# A nanobody against a SnoaL-like domain

Target, a SnoaL-like domain-containing protein: MTNTGAAWLERYVRAWETNDPADIAEVFSEDAVYDYRPDGSDSVTGRDAIAADWAAEGDEPGTWTFEGSVLTESPGLVVVQGITRYPGHADYDNLWVVRLDDDGRATRFTEWCTERAG

Starting nanobody: QVQLQESGGGLVQAGGSLRLSCAASGSVTAIFSAGWYRQAPGKLRELVAAIAPRRMRDYADSVKGRFTISRDNAKNTVYLQMNSLKAEDTAVYYCNADLLVGGRALDYWGQGTQVTVSS

A model of the two together, with the target as the first chain:
């Protein structure tokens, strides 16, 4: 069954909902790089460091919704497009470029995130 | 009731560092966004740093590379780490946040904390 991108996205959303290090470990490789900005100005290296950041600054469960899907994929590369909504506050357009290892974990995640205008 | 309280201000020599804290108290479910503003005597209040969902951060040009905004959700607290302080940074610093309270996103301001940088 070849659904690597969709399966990865499901694990990412589950980890996002829980902020649990065990769920995060299913998403990212040990040496993964998480780019919060596409220019590399705010990046976190290592699965443990990513988990620590999500524990401290991650979105609170039940305060957001996400609607997105795999826009395209090829071996080792997934592109996700979606919308994250924070009800009563703001909505954001998301574009994620994700590099995957052979186990289906991200070795690099890069986010383009833009606040939607009214 | 819900309040934002700044702390960590004071007198510091130029080149020194301070860390400001902004703690949200009361029945707060989440901090959606937060910012630090400052106002010097005779000046308009200006945005210094902001943090929004997905770790989106913005800084005034005058503080880029010297100041860092961060947060700790477990403590409902936002921080401003101020390094390489200059006399021009002297101001009252105010915390502002959009907080989820009782299922609604509401805007709050703190009282302000004085930062004085001596040359």
């Amino acid at each position: 069954m070849t659904n690597t991108g969709a399966a990865w996205l499901e694990r990412y959303v589950r980890a996002w909902e829980t902020n649990d290090p065990a769920d995060i470990a299913e998403v990212f490789s040990e040496d993964a790089v998480y780019d919060y900005r596409p220019d590399g100005s705010d990046s976190v290296t290592g699965r443990d460091a990513i988990a620590a950041d999500w524990a401290a600054e991650g979105d609170e469960p039940g305060t957001w919704t996400f609607e997105g899907s795999v826009l395209t994929e090829s071996p080792g590369l997934v592109v996700v497009q979606g919308i994250t909504r924070y009800p009563g506050h703001a909505d954001y357009d998301n574009l994620w470029v994700v590099r995957l290892d052979d186990d289906g974990r991200a070795t690099r995640f890069t986010e383009w995130c833009t606040e939607r205008a009214g | 009731q819900v309040q934002l309280q700044e702390s960590g201000g004071g007198l510091v020599q130029a080149g020194g560092s301070l860390r400001l804290s902004c703690a949200a108290s009361g029945s707060v479910t989440a901090i959606f966004s937060a910012g630090w503003y400052r106002q010097a005597p005779g000046k308009l209040r200006e945005l210094v740093a902001a943090i929004a969902p997905r770790r989106m951060r913005d800084y005034a040009d005058s503080v880029k590379g010297r100041f860092t905004i961060s947060r700790d959700n477990a403590k409902n607290t936002v921080y401003l780490q101020m390094n390489s302080l200059k006399a021009e940074d002297t101001a009252v610093y105010y915390c502002n946040a959009d907080l989820l309270v009782g299922g609604r996103a509401l805007d709050y301001w703190g009282q302000g904390t004085q930062v004085t940088v001596s040359s």

The site is a pocket lined by target W16, T84, Y86, Y92, E111 and C113. Target Y36, R37 and the acidic D42, D53 and E57 lie on one side, with loops carrying E60, T63 and P87 to H89 on another. The nanobody places CDR2 in the pocket and along the acidic edge, while CDR1 and CDR3 meet the loops.

All structures and binding effects here are computed, not measured. Numbering is sequential along each chain rather than by an antibody scheme. Mutations are always in the binder, and the baseline is the best design so far.

## The pocket and its acidic edge

Round 1 makes F32Y+R54F, and predicted binding is stronger. In CDR2, R54 forms a salt bridge with target E111 and hydrogen bonds to Y12 and Y34. F54 gives these up, keeps target W16 and C113, and adds T84, Y86 and Y92, so a ring plausibly suits this aromatic pocket better than a charge. In CDR1, Y32 retains the old contacts and adds a hydrogen bond to the target T63 backbone. Either mutation could account for the gain, and both enter the baseline.

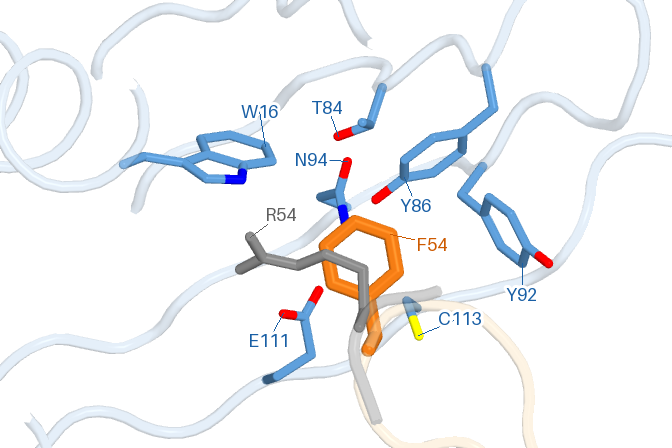
R54F among target W16, Y86, Y92 and E111, with the old side chain gray, the new one orange and target residues blue. In every panel, a dashed line is a polar contact in that particular model; the discussion ignores those that don't recur across predictions.

Round 2, F54M+R55Q, is expected to give a weaker binder. M54 still reaches much of the pocket but loses target C113. Next door in CDR2, neutral Q55 stays against target Y36 but cannot make the arginine's salt bridges to D42 and D53. Lost charge pairing and a looser pocket fit are both plausible costs, and the baseline stands.

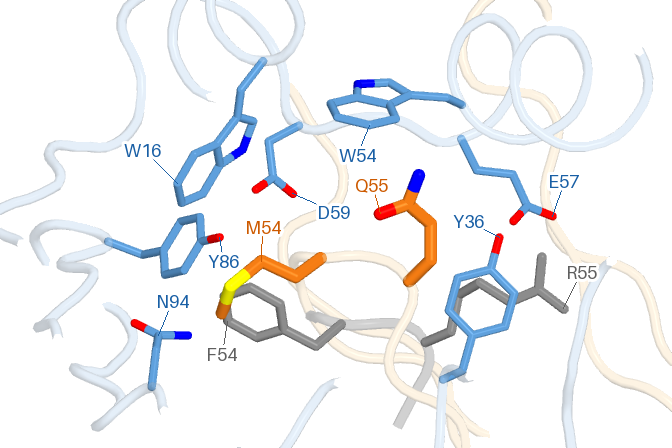
F54M+R55Q with target W16, Y36, E57 and Y86.

## The rim loops and the pocket

With T29I+L100N+R104G in round 3, predicted binding strengthens. In CDR1, I29 only grazes target E60 and T63, as the threonine did. In CDR3, N100 has less contact with target T63 than the leucine, and G104 brushes P87 where the arginine had no lasting partner. Elsewhere, binder Y32 gains target P87 and binder F54 gains N94. These small shifts do not clearly explain the gain, but all three mutations carry forward.

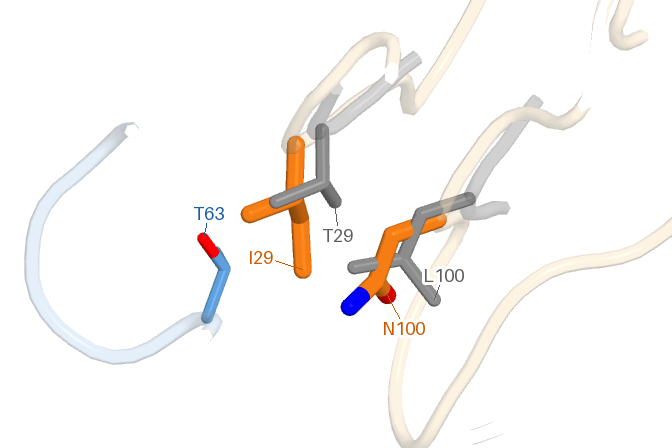
T29I+L100N beside target T63.

Round 4 tries Y32T+R55V+M56F, and the variant is expected to be a far weaker binder. It cannot be placed reliably, so only the old contacts offer clues. The mutations remove binder Y32's ring from the target loops, take away the charge facing target D42 and D53, and put a rigid ring where flexible M56 meets target Y92 and C113. The variant is dropped.

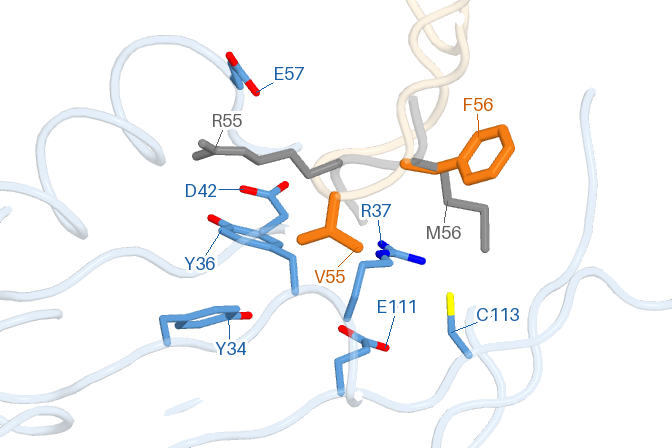
R55V+M56F laid onto the earlier design's pose, near target Y36, D42 and C113.

For A30F+Y32R+F54L in round 5, predicted binding is much weaker, and the binding geometry is uncertain. In the baseline, the small A30 of CDR1 sits against target E60 and T63, where a phenylalanine may not fit. The binder also loses its rings at 32 and 54, so no single cause can be assigned. None of the mutations is kept.

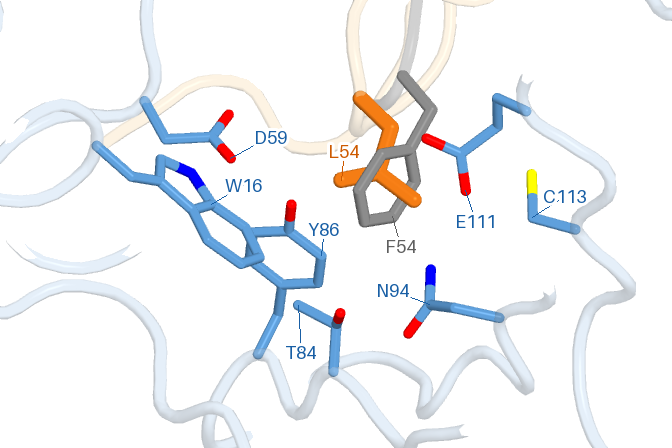
F54L with target W16, T84, Y86 and C113.

Round 6 combines I29F+F54I+R55D and is also expected to bind far more weakly, with no dependable model of the complex. Binder I29 had made only glancing contact. More suspect are the loss of the pocket ring and an aspartate facing target D42 and D53, where like charges should repel. The baseline is unchanged.

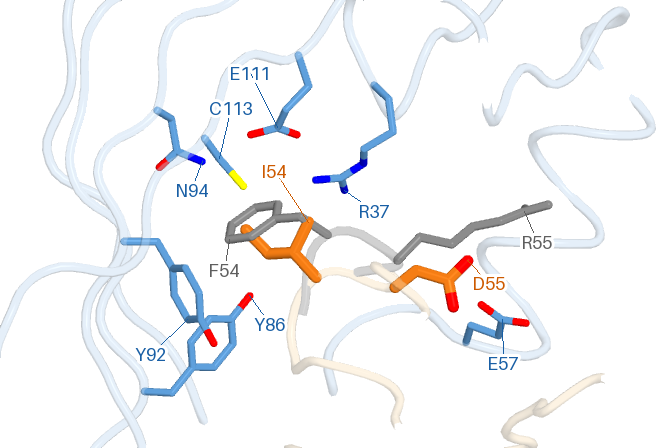
F54I+R55D laid onto the earlier design's pose, near target R37, E57, Y86 and Y92.

In round 7, G104W+A105Y in CDR3 greatly weakens predicted binding. W104 finds no consistent partner. Y105 touches target H89 but loses the alanine's contact with G88 and its backbone hydrogen bond to P87. Binder A30 and Y32 also let go of target T63, suggesting that the added bulk disturbs CDR1's seating. The small residues stay.

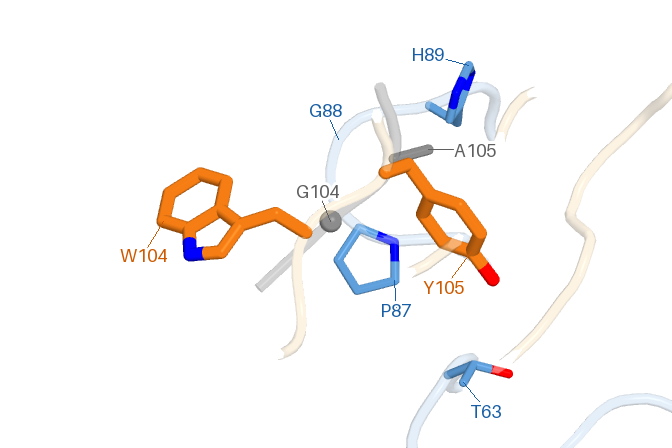
G104W+A105Y beside target T63, P87, G88 and H89.

Round 8, S33V+F54V+N100D, is expected to be a much weaker binder. V33 in CDR1 gains contact with target H89, while D100 loses its light touch on T63. The short V54 keeps target W16, T84 and Y86 but misses Y92, N94, E111 and C113. The whole binder shifts, and its A30 leaves target E60 and T63. An underfilled pocket may contribute, and the set is rejected.

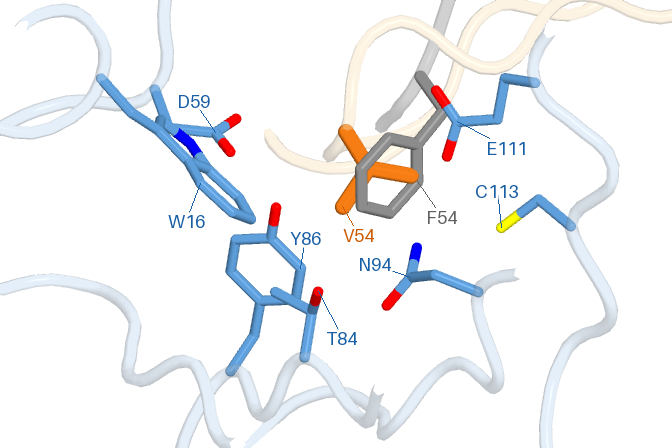
F54V with target W16, T84, Y86 and C113.

Round 9 introduces S33A+D107N, and predicted binding is stronger. A33 skims target H89 as the serine did, and CDR3 position 107 has no stable target contact before or after. Binder F54 even loses target N94, and binder A105 loses H89. The contacts do not explain this result, although removing a negative charge could help against an acidic target. Both mutations join the baseline.

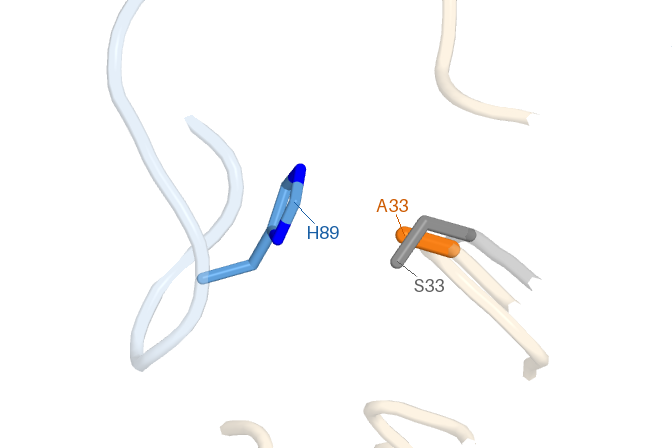
S33A next to target H89.

## CDR2 and its neighbours

R55L+N100H, in round 10, is expected to make a weaker binder. L55 lies against target Y36, D53 and E57 but forfeits the salt bridges to D42 and D53 and the backbone hydrogen bond to R37. H100 makes fuller contact with target T63 than the asparagine. That extra packing apparently does not make up for the lost charge pairing, and neither mutation is retained.

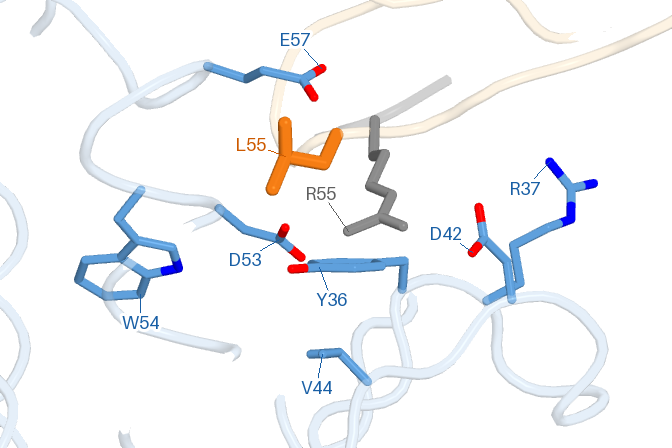
R55L with target Y36, R37, D42, D53 and E57.

Round 11 pairs F54L+R55L, and predicted binding again weakens. L54 holds target W16 and E111 but loses T84, Y86, Y92 and C113, while L55 once more lacks the salt bridges. Hydrophobic character alone seems insufficient in the pocket, though the change at 55 could itself explain the decline. The baseline holds.

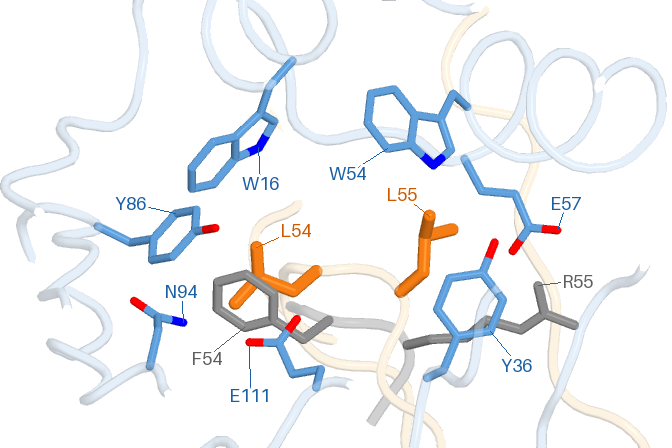
F54L+R55L with target W16, Y36, E57, Y86 and E111.

Round 12 makes P53V+R55F, with far weaker predicted binding. In CDR2, V53 keeps target Y86 and Y92 but loses H89, and removing the proline may loosen the loop. F55 spreads across target Y36, D53, W54, E57 and G58 without any salt bridge. Broad contact appears to be a poor substitute for charge on this edge, and the pair is discarded.

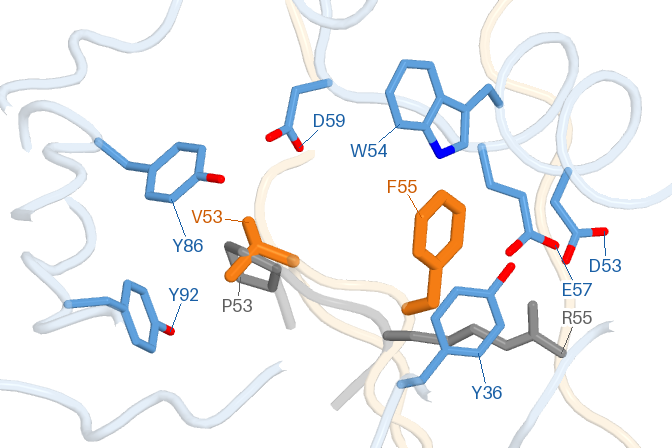
P53V+R55F with target Y36, D53, W54, E57, Y86 and Y92.

Round 13, I29T+F54R, restores two starting residues and is expected to yield a weaker binder. R54 regains the salt bridge to target E111 and hydrogen bonds to T84, but loses Y86, Y92 and C113. T29 gives up target T63, as do binder A30 and Y32. The result agrees with round 1 in suggesting that the pocket prefers a ring, without isolating that effect. I29 and F54 remain.

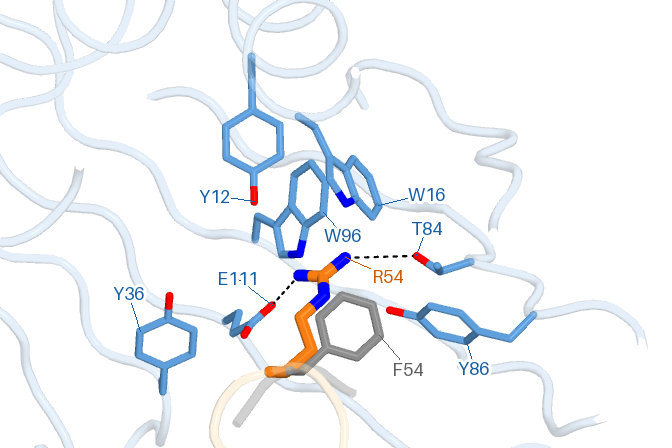
F54R with target W16, T84, Y86 and E111.

With Y32V+P53R+R57D in round 14, predicted binding is far weaker and the binder's placement is unresolved. The mutations remove the tyrosine that bonds to target T63, put a long charged chain where proline meets target Y86, H89 and Y92, and reverse the CDR2 charge that pairs with target E57. Any of these could be costly, and none is adopted.

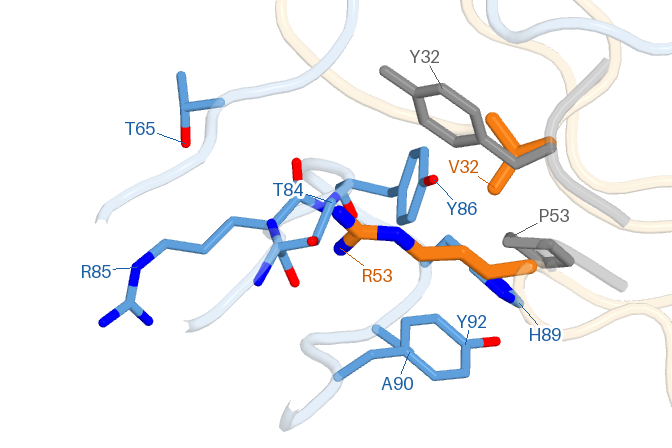
Y32V+P53R laid onto the earlier design's pose, near target Y86, H89 and Y92.

## Polar contacts and the pocket lining

Round 15 changes CDR3 with D98A+G104Q, and the expected result is a weaker binder. A98 still touches target H89 but cannot make the aspartate's hydrogen bond to it. Q104 gains fuller contact with target P87, and binder A105 regains H89. The hydrogen bond may be worth more than this added packing, or position 104 may need glycine's flexibility. The baseline keeps D98 and G104.

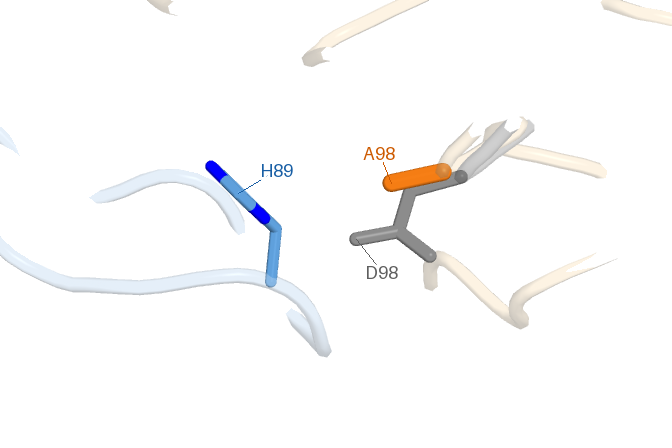
D98A beside target H89.

Predicted binding becomes much weaker with R55E+N100R in round 16, and no trustworthy arrangement emerges. Binder N100 had only brushed target T63, whereas binder R55 had paired with target D42 and D53. As in round 6, placing an acid among acids is the likelier cause. The variant is set aside.

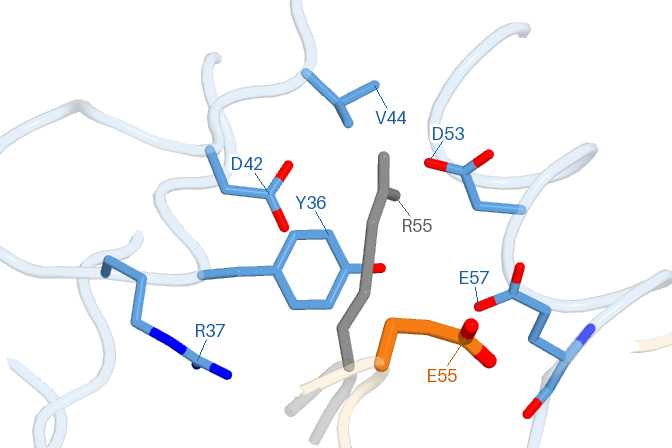
R55E laid onto the earlier design's pose, near target D42, D53 and E57.

Round 17, A30V+F54V, is expected to be a far weaker binder. V30 loses target T63 and only grazes E60, while V54 again falls short of Y92, E111 and C113. Binder Y32 loses its hydrogen bond to target T63, and binder R55 its salt bridge to D42. A poorly filled pocket or crowding at position 30 may unsettle these neighbours. Neither mutation is kept.

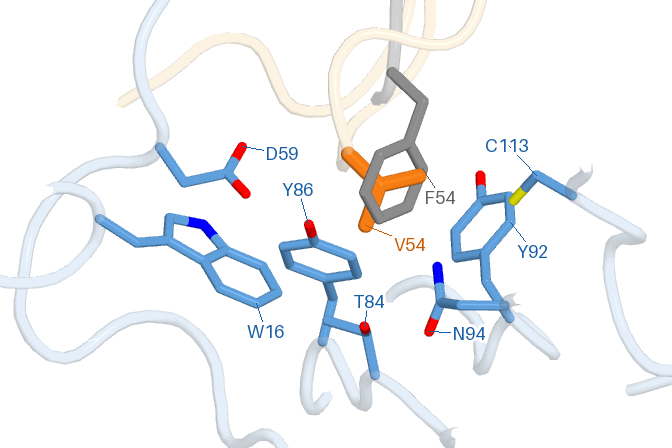
F54V with target W16, T84, Y86, Y92 and C113.

## What the target wants

The best design is the baseline from round 9, carrying T29I+F32Y+S33A+R54F+L100N+R104G+D107N. It is expected to be a far stronger binder than the start, and its interface is modelled with confidence.

Final nanobody: QVQLQESGGGLVQAGGSLRLSCAASGSVIAIYAAGWYRQAPGKLRELVAAIAPFRMRDYADSVKGRFTISRDNAKNTVYLQMNSLKAEDTAVYYCNADLNVGGGALNYWGQGTQVTVSS

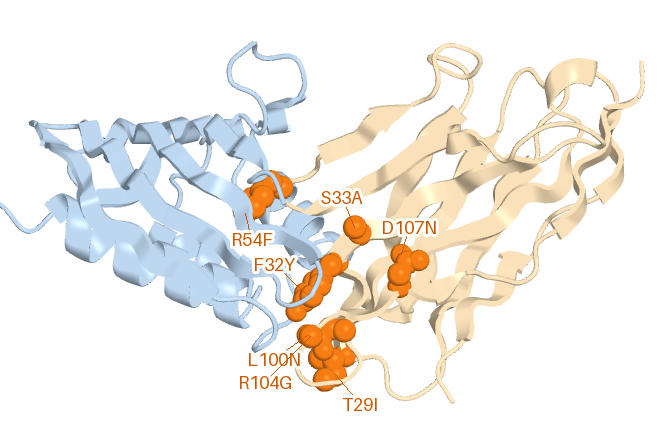
The final complex, with the target pale blue, the binder pale orange and side chains that differ from the start as orange spheres.

Every round changes several residues, so preferences at single positions are inferences. The predictions favor a CDR2 with phenylalanine at 54, filling the pocket at target W16, Y86, Y92 and C113, and arginine at 55, pairing with target D42 and D53. Every variant that replaces either has weaker predicted binding. Around them, the favored binder keeps P53 and M56 against target Y92, and R57 paired with target E57. Its framework R71 and N73, never varied, also rest on target E57.

At the rim, the predictions favor binder Y32 bonding to the target T63 backbone, binder D98 bonding to target H89, and small side chains at binder 30, 104 and 105. Binder positions 29, 33, 100 and 107 make little or no contact, so their roles are less certain. The predictions argue against aliphatic or charged residues at 54, neutral or acidic residues at 55, loss of the ring at 32, and bulk beside the target's rim loops.